# Designing a Binder for the Cell Wall Hydrolase SleB Domain

The target is a cell wall hydrolase SleB domain-containing protein from Bacteria.

Target sequence: MPTAQELLPDPNKPLSEHSELQLLAMVLFGEARGEPPQTREGIGHAIINRALHPSWWGRNLKEVILKPWQFSSFNGPEVILVIKPHQVDPNYRKLREPLRYESPQVWGDCCNAAIEAYKRLTQATLPDLVKGANHYYDTSIPAPRWADPEKFVLALPASRRGHEVRFYKL

Starting binder sequence: SFEEEYALNFILNMFNKGYSISEIIKEAEKQLKITQKNKKMAEYGANGKSYRFLKGVEKAFKEYIEKLKKLQ

This is the structural model for those sequences.
């Protein structure tokens, strides 16, 4: 398995020119680097669940992560019209240069969560921490329309006080 | 809000480039249609953040287009 150093993105490359494991580490950095470890890994498992069960969200891990509008931290200039820099989710810039904005330990933790979830692509008996979930949201935002209580799987702790990350299998 | 600022920055950029009010309305209406299409694509996004953003941008463009039409 690659090291955290080997997984570092190249900020001069389009997102699409990175490996699928790099992209998984990058999306966890953008979406979950501040979350508790089990929640960060759980988000990784939800992304892997999409890759394991092809649907409208993509046919493989790379397509899943790069699908426009699925992960707000990946909505860069190729997805939205940018007139001023602050109009892009700030995590888009940060995930392309993780060591500029976070410690090596933060990047390493995202890489480790990515590697653990990624193992499930080739090792089907490894446990799914989110039991088939393919959607999630942090309760700090209003519940999305798709957050049907009958599709709820489980909740994991969130870093934001008084909130949790809820996981759904749609 | 970020959504209102996004739509406003688009409109102001066109003013700064010397476009007429009628030209700006036409371009804002095209952006509204694009926003509505993208909102449909984002409806079942993994975590809902893209949908919320696009819904807010849609509202903002509708409001700014209405205001621009009153200036004609």
């Amino acid at each position: 398995m690659p090291t955290a150093q080997e997984l570092l993105p190249d900020p001069n490359k389009p997102l699409s020119e990175h490996s699928e494991l790099q992209l998984l580490a990058m999306v966890l950095f953008g979406e979950a680097r501040g979350e508790p470890p089990q929640t960060r890994e759980g988000i990784g498992h939800a992304i892997i669940n999409r890759a394991l069960h092809p649907s409208w969200w993509g046919r493989n891990l790379k397509e899943v992560i790069l699908k426009p509008w699925q992960f707000s931290s990946f909505n860069g200039p190729e997805v939205i019209l940018v007139i001023k820099p602050h109009q892009v989710d700030p995590n888009y810039r940060k995930l392309r240069e993780p060591l500029r904005y976070e410690s090596p330990q933060v990047w390493g933790d995202c890489c480790n969560a990515a590697i653990e979830a990624y193992k499930r692509l080739t090792q089907a008996t490894l446990p799914d921490l989110v039991k088939g979930a393919n959607h999630y949201y942090d309760t700090s935002i209003p519940a999305p329309r798709w957050a049907d209580p009958e599709k709820f799987v489980l909740a994991l702790p969130a870093s934001r006080r008084g909130h949790e990350v809820r996981f759904y299998k749609l | 809000s970020f959504e209102e600022e996004y739509a406003l920055n688009f409109i102001l950029n066109m003013f700064n480039k010397g476009y007429s009010i009628s030209e700006i309305i036409k371009e804002a209406e095209k952006q509204l249609k694009i926003t509505q299409k993208n909102k449909k694509m984002a409806e079942y996004g993994a975590n809902g953040k893209s949908y919320r953003f696009l819904k807010g941008v849609e509202k903002a463009f509708k409001e700014y287009i209405e205001k621009l039409k009153k200036l004609q």

Every structure and every binding outcome below is a computer prediction, not a laboratory measurement.

## E5→D/E43→M

Problem: The parent sequence is the starting binder. In its first helix, E5 hydrogen-bonds to the target's H86. Near the end of the second helix, E43 only grazes the target's R145 and W146. One mutation shortens the acid at position 5, and the other replaces the acid at 43 with a neutral, greasy side chain. Would E5→D/E43→M be a predicted gain or a loss for binding to the target?

Solution: A loss, by prediction. The model no longer settles on a placement for the binder, so no new contacts can be read for D5 or M43. Methionine lacks the negative charge that could attract R145, which may contribute, but the two mutations came together and neither can be blamed alone. The parent stays the same.

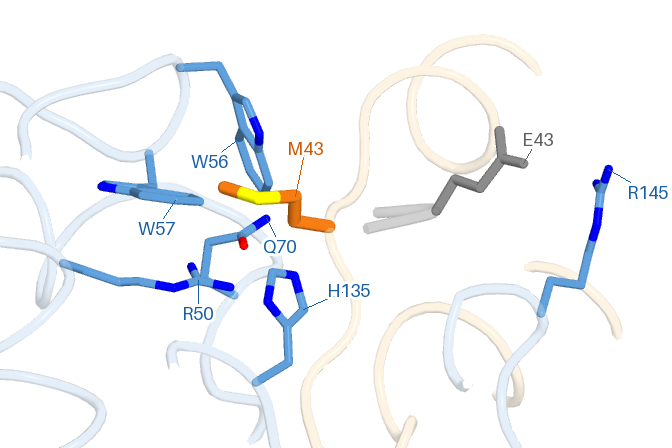
The E43→M mutation laid onto the earlier design's pose, with the old side chain in gray, the new one in orange and target residues, including R145 and H135, in blue. Dashes in these pictures mark polar contacts in a single prediction; the text counts only contacts that most of the models share.

## F10→Y/A46→Y

Problem: F10, in the binder's first helix, rests against the target's L81. A46 sits in the loop between the second and third helices. Its backbone hydrogen-bonds with the backbones of the target's Q70 and Y136, while its small side chain lies against F71. What would you expect if F10→Y/A46→Y were applied to the binder and then tested computationally against the target?

Solution: Expect weaker binding, likely. The prediction gives no dependable position for either tyrosine. At position 46 the new side chain is far larger than alanine's, and the likely trouble is crowding in a loop held close to the target. F10→Y adds only a hydroxyl, but its share of the loss is not isolated. The parent is unchanged.

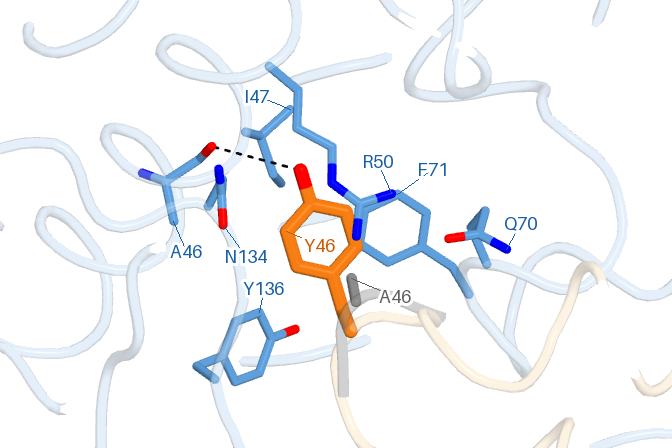
Close-up of the A46→Y mutation, with the target's Q70, F71 and Y136 among the residues drawn.

## N13→E

Problem: N13 lies further along the first helix, where it packs against the target's I83. The mutation brings a longer side chain and a negative charge. Is the N13→E mutant predicted to bind the target less well than the parent sequence?

Solution: No, it is predicted to bind better. E13 still packs against I83, now with a longer side chain, which may cover that residue more fully. Elsewhere, Y6 gains a backbone hydrogen bond to Q87, and A46 keeps a hydrogen bond from its backbone to Q70, though no longer to that residue's backbone. These shifts are small and do not fully explain the gain. N13→E is carried forward into the new parent.

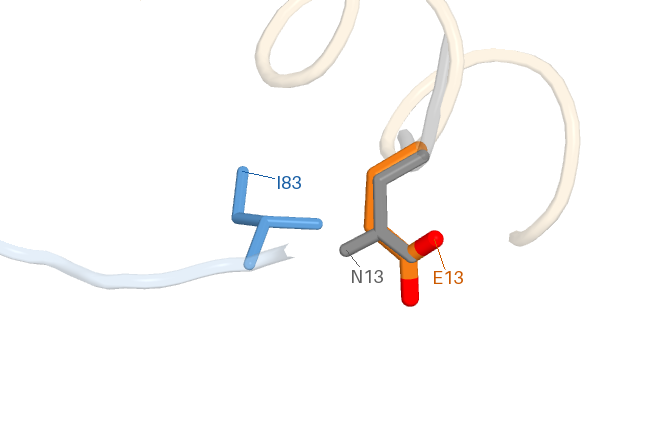
Close-up of the N13→E mutation beside the target's I83.

## F2→R/N9→S

Problem: Both residues belong to the first helix. F2, near the start of the chain, packs against the target's Q87 and V88, and N9 packs against K84 and Q87. The mutations trade an aromatic ring for a long, positively charged side chain, and an amide for a small hydroxyl. Following F2→R/N9→S, how does the binder compare with the parent sequence in its predicted binding to the target?

Solution: It is predicted to bind comparably. R2 makes only slight contact with Q87, D89 and P90, while S9 forms a hydrogen bond to Q87. A plausible reading is that the new polar contact offsets the lost packing, though the pair cannot show what either mutation does alone. The parent is kept.

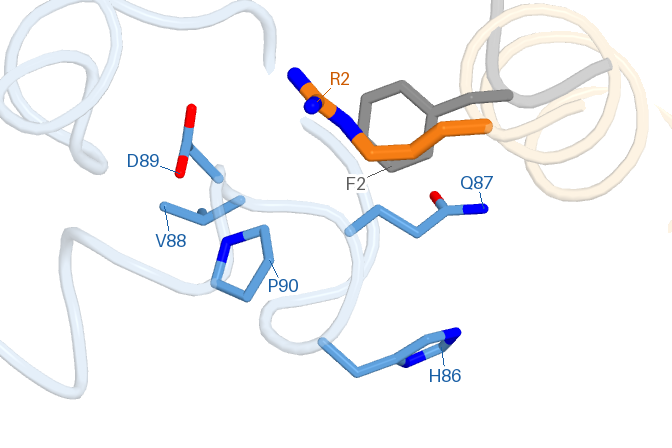
Close-up of the F2→R mutation, with the target's Q87, V88, D89 and P90 among the residues drawn.

## N47→S/S50→N

Problem: N47, in the loop before the third helix, hydrogen-bonds to the target's E31 and Y136 and packs against Y136. S50, at the beginning of that helix, hydrogen-bonds to the backbone of W69 and to N75, and also packs against W69. Both new residues are polar, but one is smaller than before and the other larger. True or false: the N47→S/S50→N mutant is predicted to outperform the parent sequence in binding the target?

Solution: False, it is predicted to underperform, and by a large margin. The placement becomes too uncertain to show what S47 or N50 touches. Both replacements can still hydrogen-bond, so the changed sizes are the likelier problem: serine reaches less far than asparagine, and asparagine needs more room than serine. The mutations are not separated. The parent remains.

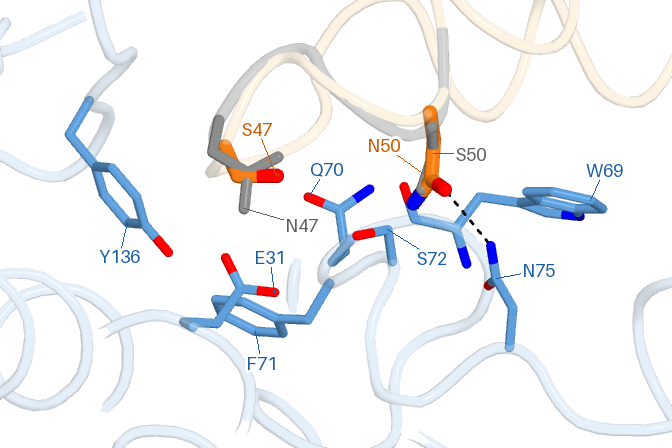
Close-up of the N47→S and S50→N mutations, with the target's E31, W69, N75 and Y136 among the residues drawn.

## K49→R/S50→I

Problem: K49, also at the start of the third helix, lightly touches the target's E31, S72 and I141. Its neighbor S50 has the hydrogen bonds to N75 and the backbone of W69 already described. K49→R keeps the positive charge, while S50→I introduces a larger, purely hydrophobic side chain. Would K49→R/S50→I be a predicted gain or a loss for binding to the target?

Solution: A loss, and a large one by prediction. No trustworthy pose emerges from which to read the new contacts. Isoleucine is bulkier than serine and cannot replace its side-chain hydrogen bonds, so S50→I is the natural suspect, but K49→R was present too. The parent is retained.

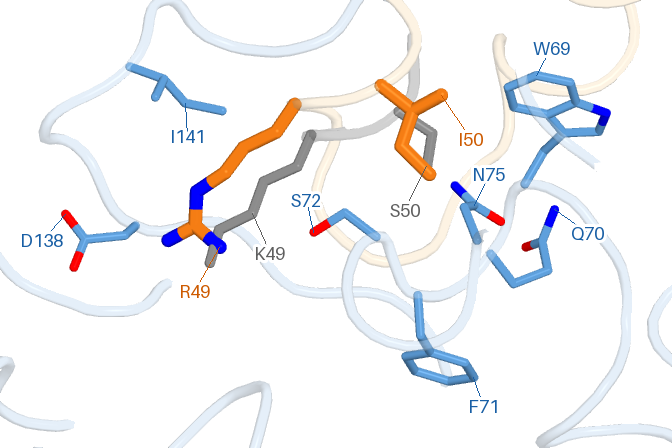
Close-up of the S50→I and K49→R mutations, with the target's W69, S72, N75 and I141 among the residues drawn.

## A46→N/L54→M

Problem: In the parent, A46 hydrogen-bonds through its backbone to the target's Q70 and Y136 and packs against F71. L54, in the third helix, packs against W69. The first mutation adds a modest polar side chain, and the second exchanges one hydrophobic residue for a more flexible one. What would you expect if A46→N/L54→M were applied to the binder and then tested computationally against the target?

Solution: Expect much weaker binding, likely. The model cannot place this binder with confidence. Asparagine is larger than alanine, so crowding in the loop is again a reasonable inference. L54→M is a milder change, yet its contribution is unknown. The parent does not change.

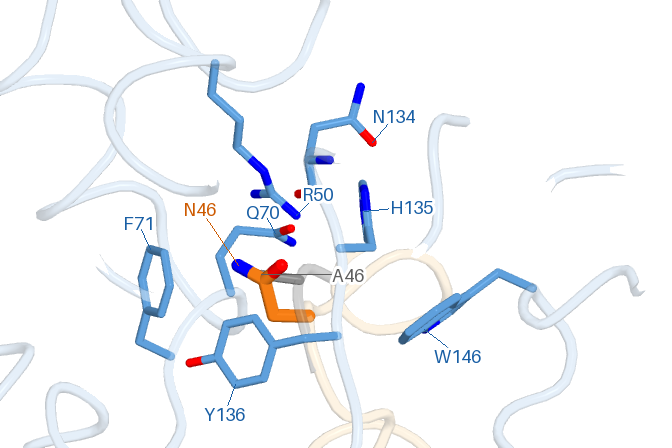
Close-up of the A46→N mutation, with the target's Q70, F71 and Y136 among the residues drawn.

## E43→D/S50→D

Problem: In the current parent, E43 forms a salt bridge with the target's R145, and S50 keeps its hydrogen bonds and packing around W69 and N75. E43→D preserves the charge on a shorter side chain. S50→D adds a charge where there was none. Is the E43→D/S50→D mutant predicted to bind the target less well than the parent sequence?

Solution: Yes, far less well, by prediction. Neither aspartate can be located reliably against the target. The shorter acid at 43 may fail to reach R145 as glutamate does, but the new charge at 50 arrived with it, so the cause stays open. The parent is kept.

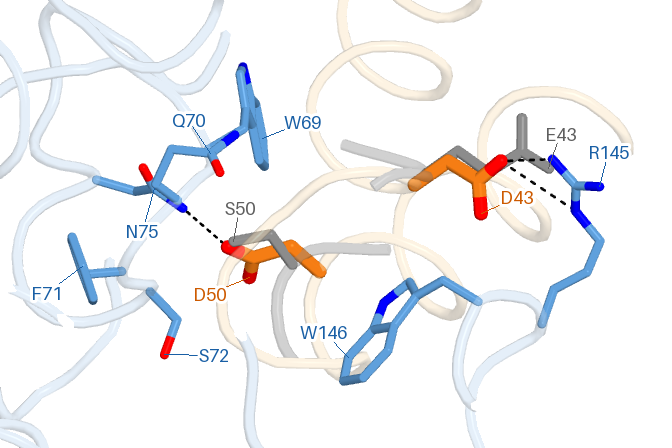
Close-up of the S50→D and E43→D mutations, with the target's W69, N75 and R145 among the residues drawn.

## G45→W

Problem: G45 is in the loop after the second helix, where its backbone hydrogen-bonds to the target's W146. Glycine has no side chain, and tryptophan has the largest of all. Following G45→W, how does the binder compare with the parent sequence in its predicted binding to the target?

Solution: It is predicted to bind far worse. The former binding arrangement is no longer confidently reproduced. This is a single mutation, so the loss belongs to it, and the probable reason is sheer bulk at a close backbone contact. The parent stands.

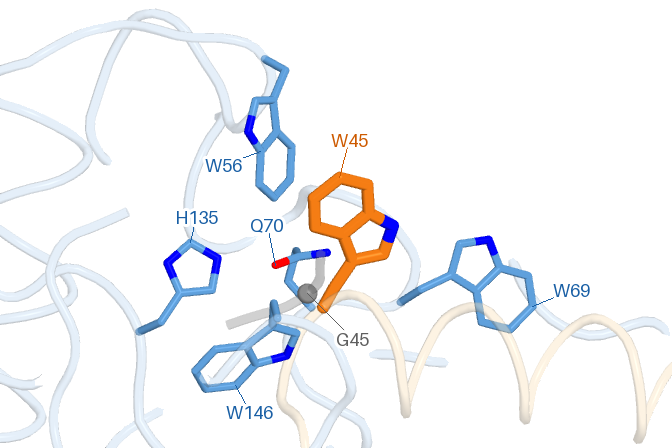
Close-up of the G45→W mutation, with the target's W56, W69, H135 and W146 among the residues drawn.

## E5→L/E43→V

Problem: E5 hydrogen-bonds to the target's H86, and E43 forms a salt bridge with R145. Both acids now become hydrophobic. True or false: the E5→L/E43→V mutant is predicted to outperform the parent sequence in binding the target?

Solution: False, it is predicted to underperform badly. The pose is too doubtful to assign contacts to L5 or V43. Neither new side chain can form a hydrogen bond or a salt bridge, so lost polar pairing is the likely cause, without showing which position matters more. The parent carries on as before.

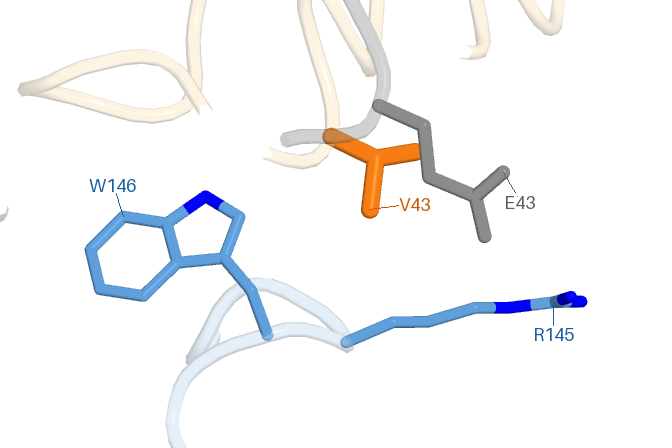
Close-up of the E43→V mutation, with the target's R145 and W146 drawn.

## I24→T/N47→P

Problem: I24, in the second helix, has no steady contact with the target. N47 hydrogen-bonds to the target's E31 and Y136 and packs against Y136. Would I24→T/N47→P be a predicted gain or a loss for binding to the target?

Solution: A loss, again a large one by prediction. The model offers no firm position for the altered loop. Proline's side chain cannot hydrogen-bond, so it cannot replace asparagine's links to E31 and Y136. That points toward N47→P, but this mutant does not test the two mutations separately. The parent stays in place.

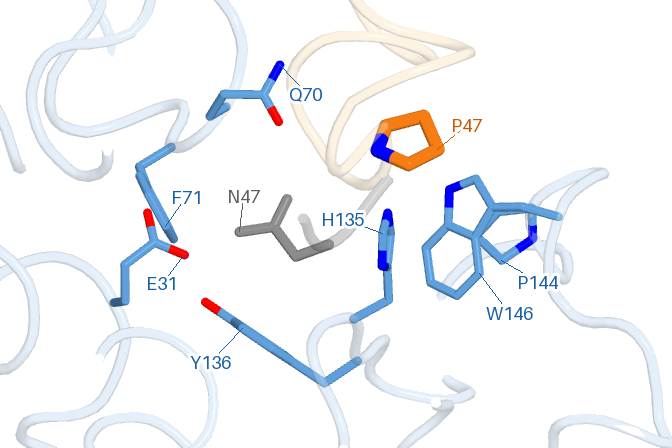
The N47→P mutation laid onto the earlier design's pose, with the target's E31, F71 and Y136 among the residues drawn.

## A42→G/A46→E

Problem: A42, in the second helix, packs its small side chain against the target's W69. A46 has its backbone hydrogen bonds to Q70 and Y136 and its contact with F71. One mutation removes a side chain, and the other adds a long, charged one. What would you expect if A42→G/A46→E were applied to the binder and then tested computationally against the target?

Solution: Expect much weaker binding, likely. The predicted placement is again unreliable. Glutamate at 46 is much larger than alanine, which is consistent with a tight loop, but A42→G also strips away a contact with W69. The blame cannot be divided. The parent is unaltered.

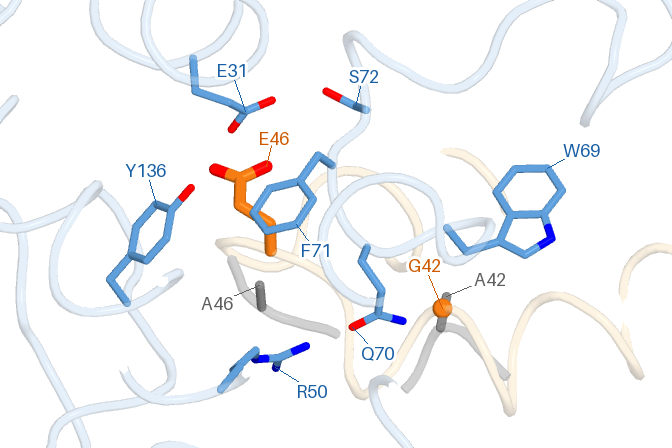
The A46→E and A42→G mutations laid onto the earlier design's pose, with the target's W69, Q70, F71 and Y136 among the residues drawn.

## E43→S

Problem: Here E43, the salt-bridge partner of the target's R145, is changed alone. Serine is short, polar and uncharged. Is the E43→S mutant predicted to bind the target less well than the parent sequence?

Solution: Yes, far less well, by prediction. Confidence in the pose disappears with this one mutation. Serine has no charge with which to form the salt bridge to R145, and that loss is the likely reason. The parent keeps its glutamate.

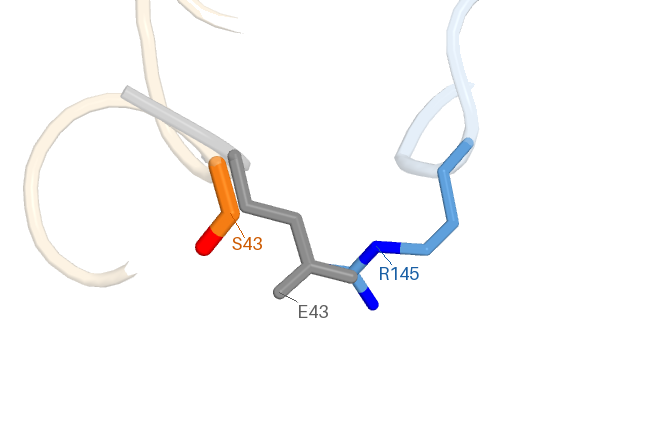
Close-up of the E43→S mutation beside the target's R145.

## F2→R/M41→E

Problem: F2 packs against the target's Q87 and V88 at one end of the interface. M41, in the second helix, packs against W69. Both hydrophobic residues become charged, one positive and one negative. Following F2→R/M41→E, how does the binder compare with the parent sequence in its predicted binding to the target?

Solution: It is predicted to bind better. R2 now hydrogen-bonds to the backbone of Q87, while E41 lightly touches W69 and Q70. The new hydrogen bond may help, but E41's lighter contact does not explain a gain, and the credit cannot be split. Both mutations are carried forward into the new parent.

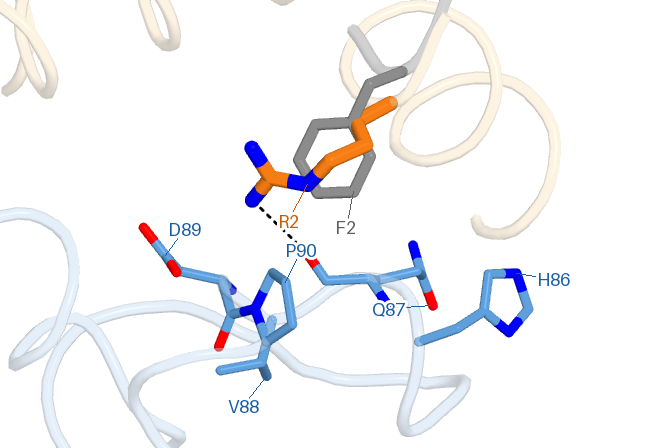
Close-up of the F2→R mutation, with the target's H86, Q87, V88 and D89 among the residues drawn.

## N9→S/Q31→N

Problem: N9 packs against the target's K84 and Q87. Q31, in the second helix, has no steady contact with the target. Both mutations shorten a polar side chain. True or false: the N9→S/Q31→N mutant is predicted to outperform the parent sequence in binding the target?

Solution: True, it is predicted to outperform it. S9 hydrogen-bonds to Q87, while N31 still has no steady target contact. Nearby, Y6 loses its contacts with Q87, and both Y6 and F10 gain packing against V82. The smaller serine may let the helix settle against this hydrophobic patch, though Q31→N could also contribute. Both mutations join the new parent.

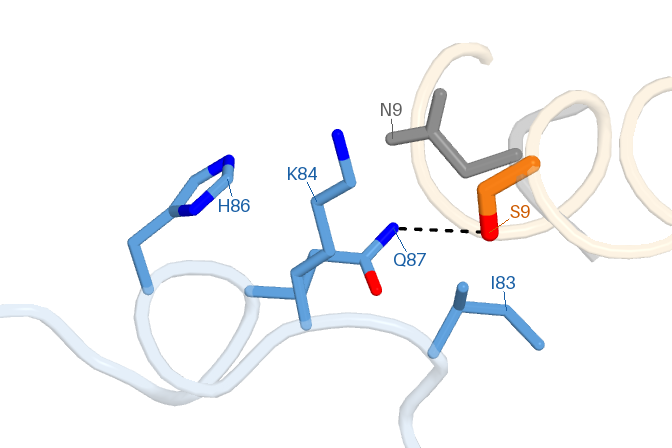
Close-up of the N9→S mutation, with the target's I83, K84, H86 and Q87 drawn.

## I24→T

Problem: I24 still has no steady contact with the target. This time its mutation to a smaller, more polar residue stands alone. Would I24→T be a predicted gain or a loss for binding to the target?

Solution: Neither one, by prediction. T24 also lacks steady target contact, and although F10 loses its packing against V82, the overall result barely moves. Distance from the interface is the simplest explanation. The parent is kept.

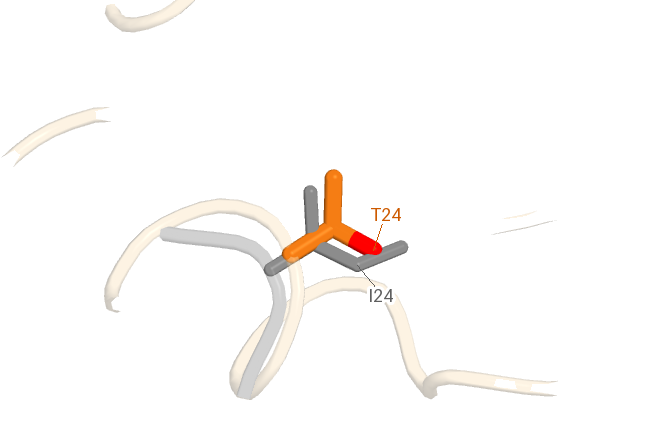
Close-up of the I24→T mutation, where no target residue is close enough to be drawn.

## E13→K

Problem: E13 packs against the target's I83. Lysine is also long, but reverses the charge. What would you expect if E13→K were applied to the binder and then tested computationally against the target?

Solution: Expect roughly unchanged binding. K13 still packs against I83, and Y6 regains packing against Q87. The likely inference is that a long side chain matters more here than the sign of its charge. The parent keeps E13.

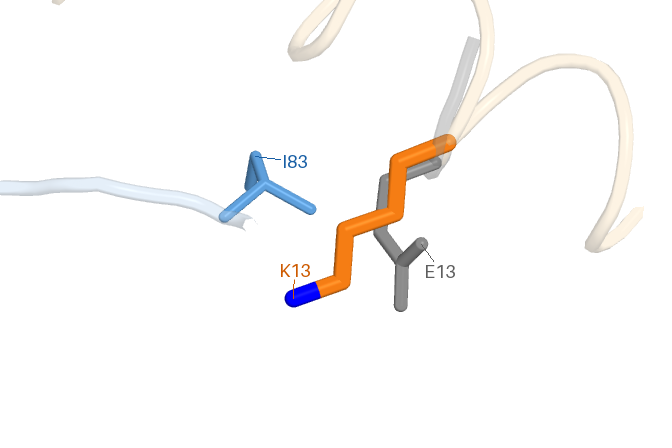
Close-up of the E13→K mutation beside the target's I83.

## The best design

The overall best is the N9→S/Q31→N mutant, which also carries N13→E and F2→R/M41→E. It is predicted to bind far better than the starting binder.

Final binder sequence: SREEEYALSFILEMFNKGYSISEIIKEAEKNLKITQKNKKEAEYGANGKSYRFLKGVEKAFKEYIEKLKKLQ

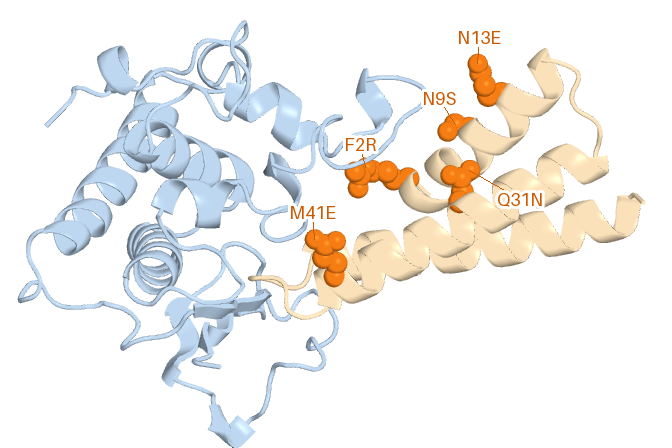
The whole final complex, with the target in pale blue, the binder in pale orange and the side chains that differ from the start shown as orange spheres.

## What this target wants from a binder

The predictions favor protecting the binder's loop from Y44 to N47 and the helix ends on either side. G45 should stay tiny: tryptophan alone brings a large predicted loss. A46 also appears to need a small side chain, since tyrosine, asparagine and glutamate all accompany losses, though always with a second mutation. N47 suits the polar pairing with the target's E31 and Y136. Proline there looks harmful, especially as I24→T proves neutral by itself in a later parent, while the serine result is clouded by S50→N.

At position 43, the predictions favor glutamate facing the target's R145. Serine alone is costly, and methionine, valine and aspartate also appear in weaker mutants. At 50, a small serine able to hydrogen-bond near W69 and N75 is the safest choice, because asparagine, isoleucine and aspartate all accompany large losses, never tested alone.

The first helix is more forgiving. Y6 and F10 offer aromatic surface to the target's hydrophobic stretch from I80 to I83, and a long side chain at 13 suits I83 whether its charge is negative or positive. Serine at 9 can hydrogen-bond to Q87, and arginine is acceptable at 2, but their separate benefits remain unresolved. So does that of glutamate at 41, which still packs against W69 in the final complex.

What to avoid, then, is bulk in the tight loop, loss of the acid facing R145, and disruption of the polar contacts made by N47 and S50. Y44, which packs against the target's W56, W146 and L170, was never varied, so keeping it is a cautious choice rather than a tested lesson.